The binder covers a surface of the chemotaxis protein CheW from Cyanophyceae that is made mostly of β-strands, where exposed backbone edges lie among hydrophobic and polar side chains. The binder is a 126-residue nanobody, and residues are numbered sequentially along each chain, not by an antibody scheme. All structures are predictions, and every effect on binding is a computed judgment of the modelled interface, not a measurement.

Target sequence: MTDSFEADLDSLALPDSSYFLTQVGRRRLAFPSTEIAEVMLVDRSQVLSLPFYQPSLLGVVHVQGQLVPLVTLQVLLEGASGVTREVFNAVQLNASSQLAGIALVIDQLVGNCTAEQLAQDSTIEPFNPEIVPADLWQPRRWIPLAV

Starting nanobody: EVQLVESGGGLVQPGGSLRLSCAASGRTFSIAIMAWFRQAPGQEREFVAGIIVSLGIPLYADSVRGRFTNSRDNSKNTLYLQMNSLRAEDTAVYYCAAELDKEGYVNWPEEAFDYWGQGTLVTVSS

A model of the two together, with the target as the first chain:
């Protein structure tokens, strides 16, 4: 760990903005920013649909030799009809997340919020990873077998 | 008001590297998103890479993921684009863009950005 790297991260990170705020259906969901690897811009034509899985699994996309499962949060939370847009956003979670490697489809990027705003504004929900069923996708298909 | 100035373009051989810089000045504290776009001759301007400034979260077009990397120096209000493994199809004028307080981004079309630099030319040719 280098001092210059830590100083750069401190100057990049605004102390009060620790959550990534999204819209999913009628809900506003907050994700800890430290658990996000990337916001993906996904073209629906690149999604490989998989039969015989729950509707909340939109499919997979191939990213640099790996299959990334796409989970539609609106279907899980509201039972909605799924994604209608040709291009959409997904939040890919990093290795520190309980859902490492999965991409979560959202409707819109809203902005950011602090832990205090999250606590004070009952219209904003913290994302609960337990809403994603453990058997939705095989774990080893999400995570490369090579260490 | 925000002003953006790109630099670092030039001629490079295939497989080579370049680093572009975008220096932001003016009311830079209000910038919510910074991005790179590119336009090849006869083509529409296309998104290349971006960053959600307050969170440091990157976004990349599929065509450049793994080859290009965003980085930012907050003390100098400068966005960098490190371009590695360059290919002939990367030849374009690269534009830096910024948007202030914007909500509801579904994708990153050029219409979402109010502030633009003048561009810097990158030519990948033997």
């Amino acid at each position: 760990m280098t001092d210059s790297f830590e100083a750069d991260l401190d100057s990049l990170a605004l102390p009060d903005s620790s959550y990534f705020l999204t819209q999913v259906g009628r809900r506003r969901l907050a994700f800890p920013s430290t658990e996000i690897a990337e916001v993906m811009l996904v073209d629906r034509s690149q999604v490989l649909s998989l039969p015989f899985y729950q509707p909340s699994l939109l499919g997979v996309v191939h990213v640099q030799g790996q299959l990334v499962p796409l989970v539609t949060l609106q279907v899980l939370l509201e039972g909605a009809s799924g994604v209608t847009r040709e291009v959409f956003n997904a939040v890919q979670l990093n290795a520190s997340s309980q859902l490492a490697g999965i991409a979560l489809v959202i409707d819109q990027l809203v902005g950011n919020c602090t832990a205090e705003q999250l606590a004070q504004d009952s219209t904003i929900e913290p994302f609960n990873p337990e809403i994603v069923p453990a058997d939705l996708w095989q774990p080893r298909r999400w995570i490369p077998l090579a260490v | 008001e925000v002003q953006l100035v790109e630099s670092g373009g030039g001629l490079v051989q295939p497989g080579g590297s370049l680093r572009l810089s975008c220096a932001a000045s003016g009311r830079t504290f209000s910038i919510a998103i910074m991005a790179w776009f590119r336009q090849a001759p006869g083509q529409e301007r296309e998104f290349v890479a971006g960053i959600i400034v307050s969170l440091g979260i990157p976004l990349y077009a599929d065509s450049v993921r793994g080859r290009f990397t965003n980085s930012r120096d907050n003390s100098k209000n400068t966005l960098y684009l490190q371009m590695n493994s360059l290919r002939a199809e990367d030849t374009a004028v690269y534009y830096c863009a910024a948007e202030l307080d914007k909500e509801g981004y579904v994708n990153w079309p050029e219409e979402a950005f109010d502030y633009w630099g003048q561009g810097t030319l990158v030519t990948v040719s033997s």

In the starting design, the nanobody's CDR2 rests on target F20 and the strand around V39, its CDR3 runs along target L109, and its framework R65 forms a salt bridge with target E38. Mutations are always in the nanobody, and each variant is built on and compared with the baseline, the best design so far.

The variant combining L55R in CDR2 with G104K and Y105Q in CDR3 is strongly disfavored by the calculation. In the baseline, L55 packs against target F20 and N112, while G104 and Y105 hydrogen-bond to the backbone of target L109. The variant has no reliable pose. Charged and polar replacements may suit these partly hydrophobic sites poorly, but their effects cannot be separated.

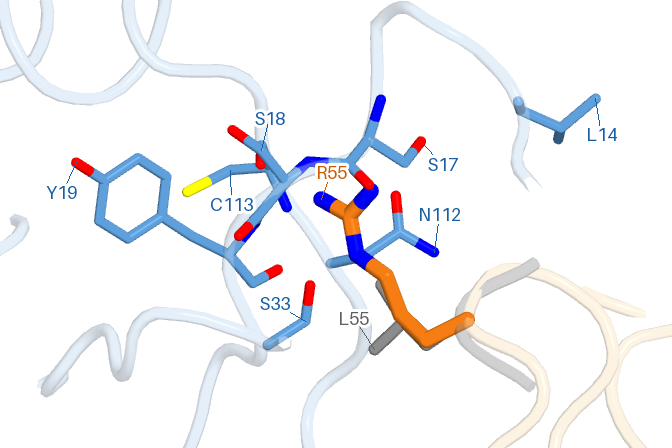
L55R, laid onto the baseline pose near target S18, Y19, S33 and N112, with the old side chain gray, the new one orange and target residues blue. Dashes in these pictures mark polar contacts in a single prediction; a bond that most other predictions lack is treated as absent in the text.

S54F in CDR2, together with Y105K and V106H in CDR3, ranks far lower. S54 originally hydrogen-bonds to target N112, Y105 lies against target L109, and V106 makes a backbone hydrogen bond to target N89. The model cannot place this variant with confidence, perhaps because both loops are disturbed at once.

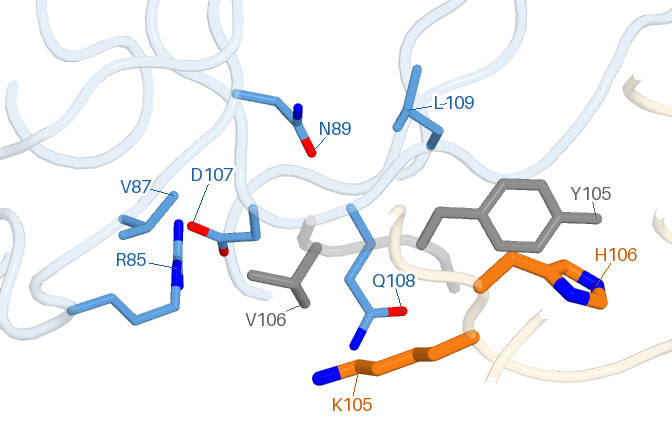
V106H and Y105K, laid onto the baseline pose near target V87, N89 and L109.

With the CDR2 mutations S54N and L59E, the nanobody is much less likely to bind, by the model. No dependable pose emerges. Asparagine could in principle replace the serine's hydrogen bond to target N112, whereas glutamate puts a charge where L59 rested on target V39. That makes L59E the more plausible cause, although it is not tested alone.

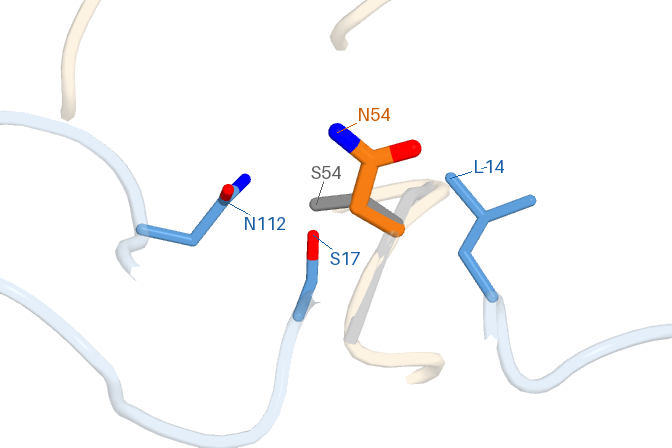
S54N, laid onto the baseline pose near target L14, S17 and N112.

The calculation strongly disfavors L55D with P58I, both in CDR2. The baseline uses L55 to cover target F20 and P58 to pair with the backbone of target V39, and the variant finds no convincing pose. A carboxylate beside an aromatic ring and the loss of proline's rigidity could each contribute.

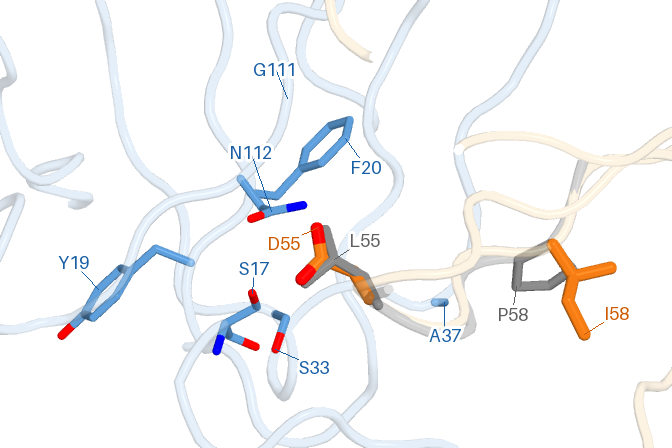
L55D and P58I, laid onto the baseline pose near target F20, S33, A37 and N112.

The CDR3 pair Y105F and N107D ranks higher and becomes the baseline. Y105 had packed on target L109 and bonded to its backbone; F105 lacks that bond but spreads over target L109, V110 and G111. N107 only grazed target L41 and V87, whereas D107 hydrogen-bonds to target N89. Either change may outweigh the accompanying loss of contact between nanobody I57 and target V39.

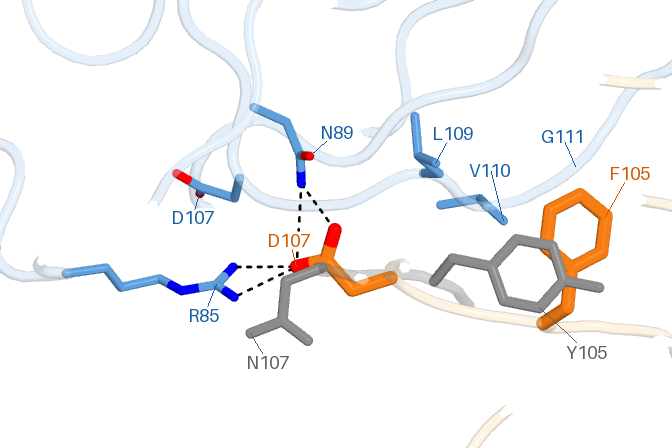
Y105F and N107D near target N89, L109, V110 and G111, with the old binder laid onto the new pose.

S54D, in CDR2, is favored by the calculation and carried forward. The serine's hydrogen bond to target N112 disappears, and the aspartate only brushes target S17 and N112. Elsewhere, nanobody F105 gains contact with target F20. The local contacts do not explain the improvement, but they suggest that the original hydrogen bond is dispensable.

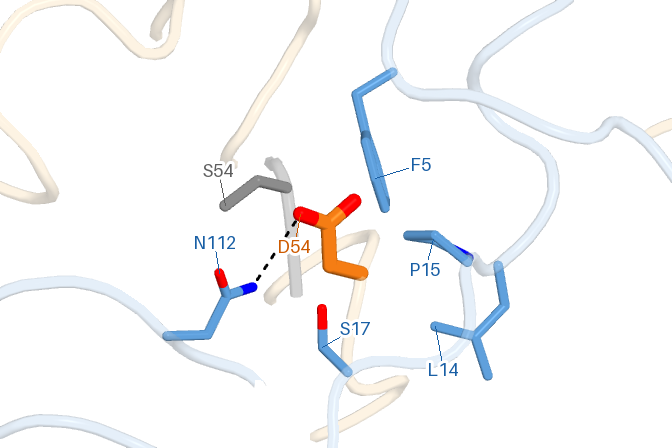
S54D near target S17 and N112.

V106L in CDR3 makes the nanobody more likely to bind, by the model, and is retained. V106 had only slight contact with target L109, whereas L106 hydrogen-bonds to that residue's backbone and packs against target V110. The pose shifts, and nanobody F105 leaves target F20, L109 and G111 while gaining Q108. Leucine's longer reach probably lets the loop settle along this strand.

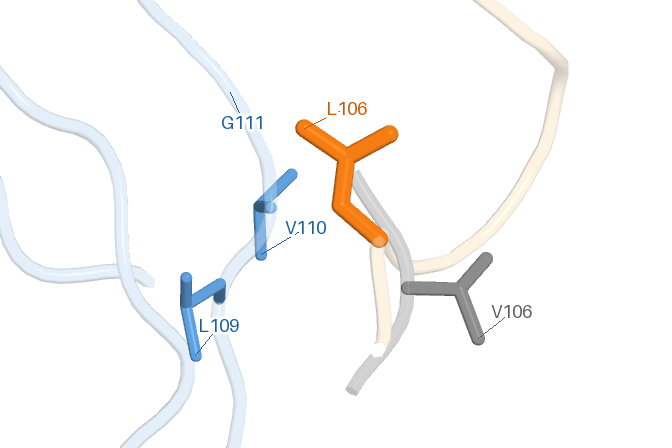
V106L beside target L109, V110 and G111.

Combining L59Y in CDR2 with F105V and L106F in CDR3 gives a variant that ranks far lower. Y59 still rests on target V39, but V105 keeps only target Q108, and F106 packs on target L109 without leucine's backbone bond or its contact with target V110. Nanobody P58 and W108 also lose target A37 and V87, respectively. Both CDR3 positions thus let go of target V110, which may account for part of the decline.

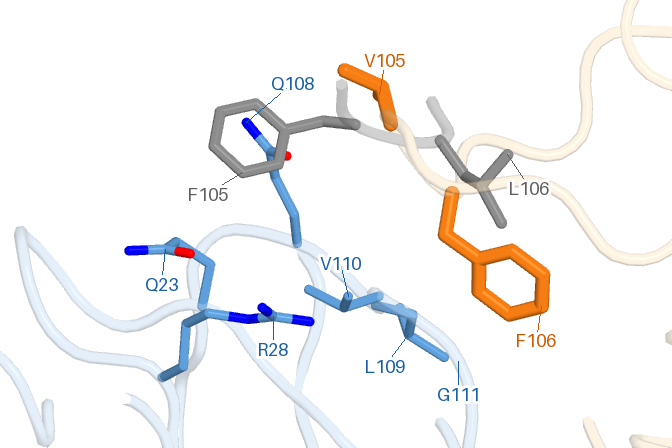
F105V and L106F near target Q108, L109 and V110.

The single CDR2 mutation I57A is heavily disfavored by the calculation. I57 fits among target F20, S33, I36 and E38, and with alanine the model finds no reliable pose. A methyl group presumably cannot fill this space, which points to I57 as a hydrophobic anchor.

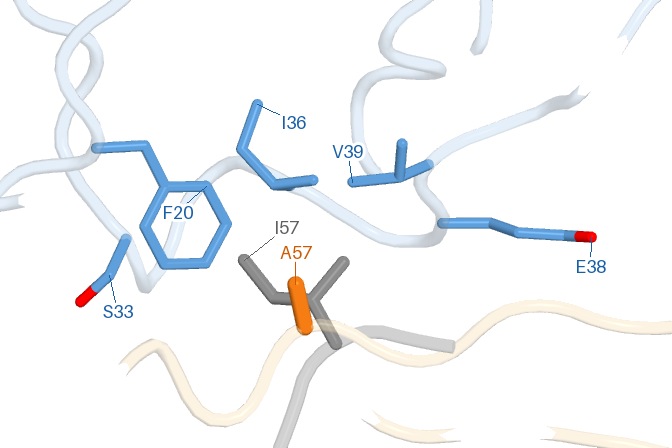
I57A among target F20, S33, I36, E38 and V39.

P58Y, also in CDR2, ranks far below the baseline. P58 lies against target A37 and E38 and hydrogen-bonds to the backbone of target V39, while the tyrosine variant cannot be placed with confidence. The large ring may not fit, or the loop may need proline to hold its shape.

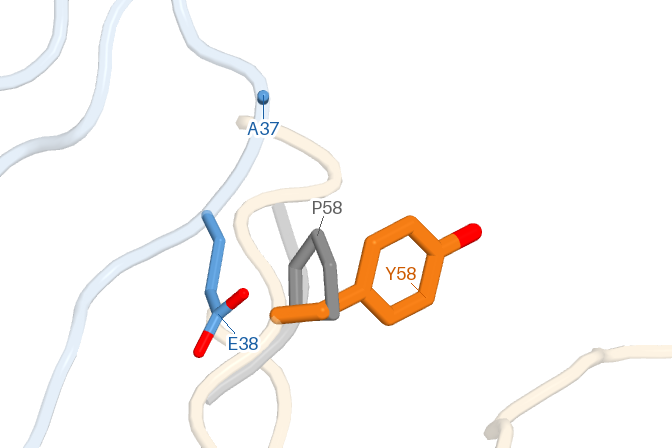
P58Y, laid onto the baseline pose beside target A37 and E38.

On its own, F105V in CDR3 is less likely to bind, by the model. Phenylalanine spans target Q108 and V110, but valine reaches only Q108, and nanobody W108 loses target V87. The shorter side chain appears to cover too little of the strand. The decline is milder than when L59Y and L106F accompany it, suggesting that at least one of those adds a cost.

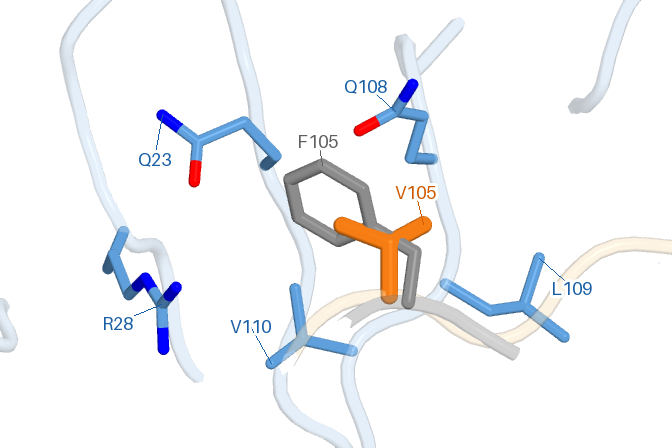
F105V near target Q23, Q108 and V110.

The calculation favors the CDR3 combination K102R, W108T and P109G, which becomes the baseline. Positions 102 and 109 make no steady contact before or after. W108 touched target L41 and V87, and T108 keeps only L41. Nanobody L59 gains target L41, while R65 stops packing against target E38. A smaller, more flexible loop may seat better, but no single mutation can be credited.

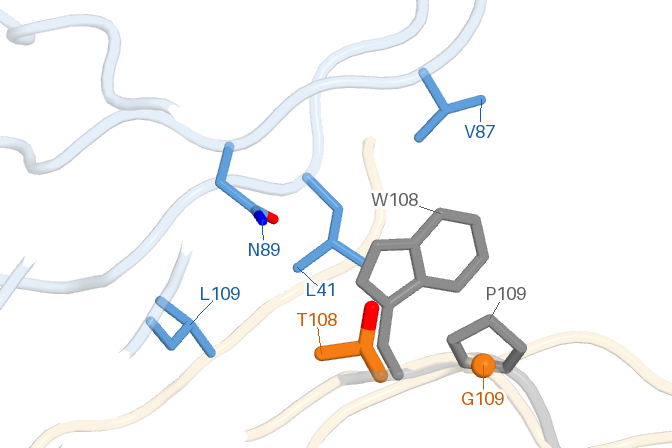
W108T and P109G near target L41, V87, N89 and L109.

By the model, P58L in CDR2 makes binding much less likely. Leucine keeps neither proline's packing on target E38 nor its backbone bond to V39. The pose shifts, and framework D62 and R65 lose their hold on target D43 and M40, respectively. Leucine has a backbone carbonyl too, so the failure, like those of the isoleucine and tyrosine variants, suggests that proline's compact, rigid shape matters.

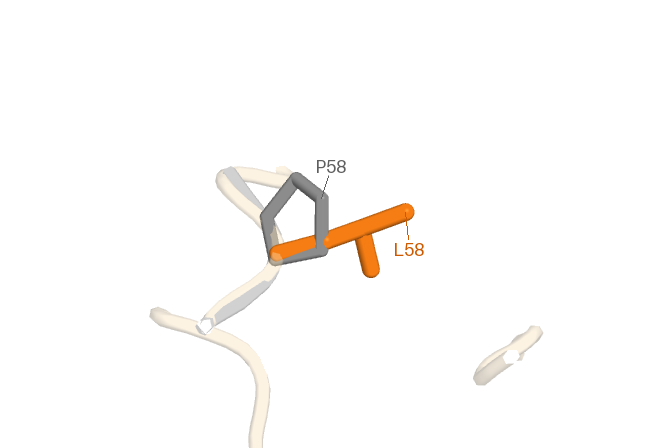
P58L, with the old binder laid onto the new pose and no target residue close enough to be drawn.

L55F in CDR2 ranks lower. Both side chains touch target F20, S33 and N112, with phenylalanine exchanging target S18 for Y19. However, nanobody I57 loses its contact with target F20, so the larger ring may displace the neighboring anchor.

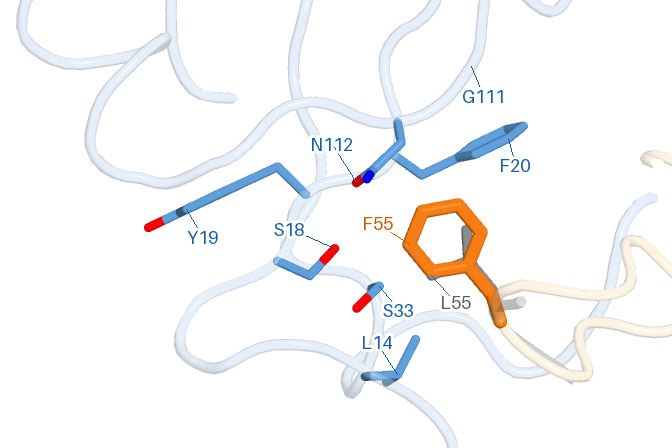
L55F among target S18, Y19, F20, S33 and N112.

F29L in CDR1, with E99Q and E110P in CDR3, is favored by the calculation and kept. None of these positions contacts the target steadily, before or after, so the contacts offer no explanation. Removing two negative charges or stiffening CDR3 could act indirectly.

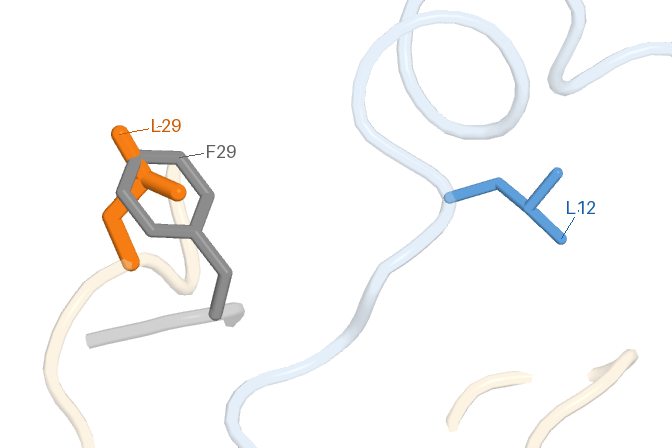
F29L, with target L12 nearby.

The CDR2 combination D54Q, L55F and L59Y ranks below the baseline. Q54 packs on and hydrogen-bonds to target N112, which D54 only skimmed, and F55 and Y59 keep the partners of the leucines they replace. The pose shifts, giving nanobody R65 hydrogen bonds to target Q64 and Q92, and nanobody G104 one to target L109. However, framework Y60 loses its backbone bonds to target V39 and L41, and I57 loses target S33. The new bonds apparently do not make up for the disrupted strand pairing.

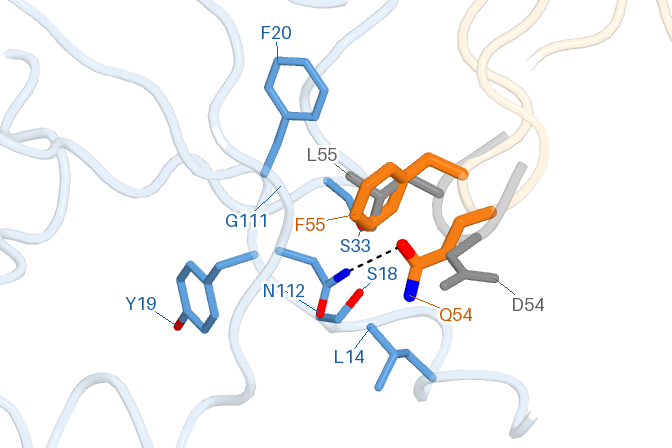
L55F and D54Q near target Y19, F20, S33 and N112.

The best design overall carries F29L, S54D, E99Q, K102R, Y105F, V106L, N107D, W108T, P109G and E110P. It ranks far above the starting nanobody, and its interface is predicted with confidence.

Final nanobody: EVQLVESGGGLVQPGGSLRLSCAASGRTLSIAIMAWFRQAPGQEREFVAGIIVDLGIPLYADSVRGRFTNSRDNSKNTLYLQMNSLRAEDTAVYYCAAQLDREGFLDTGPEAFDYWGQGTLVTVSS

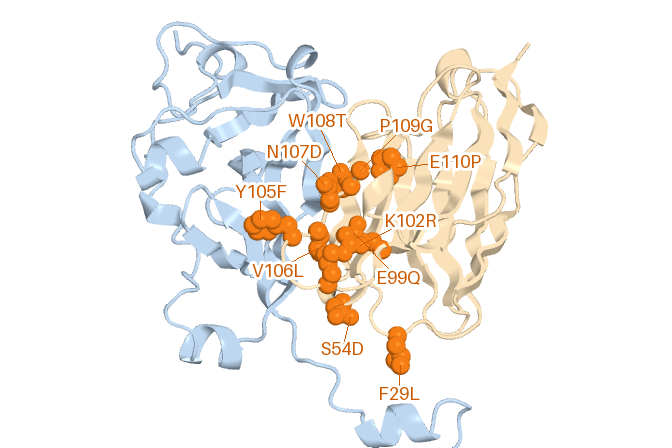
The whole final complex, with the target pale blue, the nanobody pale orange and side chains that differ from the start as orange spheres.

The predictions favor a binder that pairs with this target's exposed backbone and packs hydrophobic side chains alongside. Nanobody P58, Y60 and D62 hydrogen-bond along target V39 to D43, supported by the salt bridge from R65 to target E38. Around target F20, the model prefers leucine at nanobody position 55 and isoleucine at 57, next to I52, while nanobody F47, L59 and T108 cover target L41. On the target strand from Q108 to V110, it prefers an aromatic ring at nanobody position 105 and leucine at 106. The changes to avoid are replacing P58, shrinking I57 or F105, enlarging L55, and probably putting charges at these hydrophobic positions. A hydrogen bond from position 54 to target N112 appears unnecessary, and extra polar contacts are not favored when they come at the expense of backbone pairing.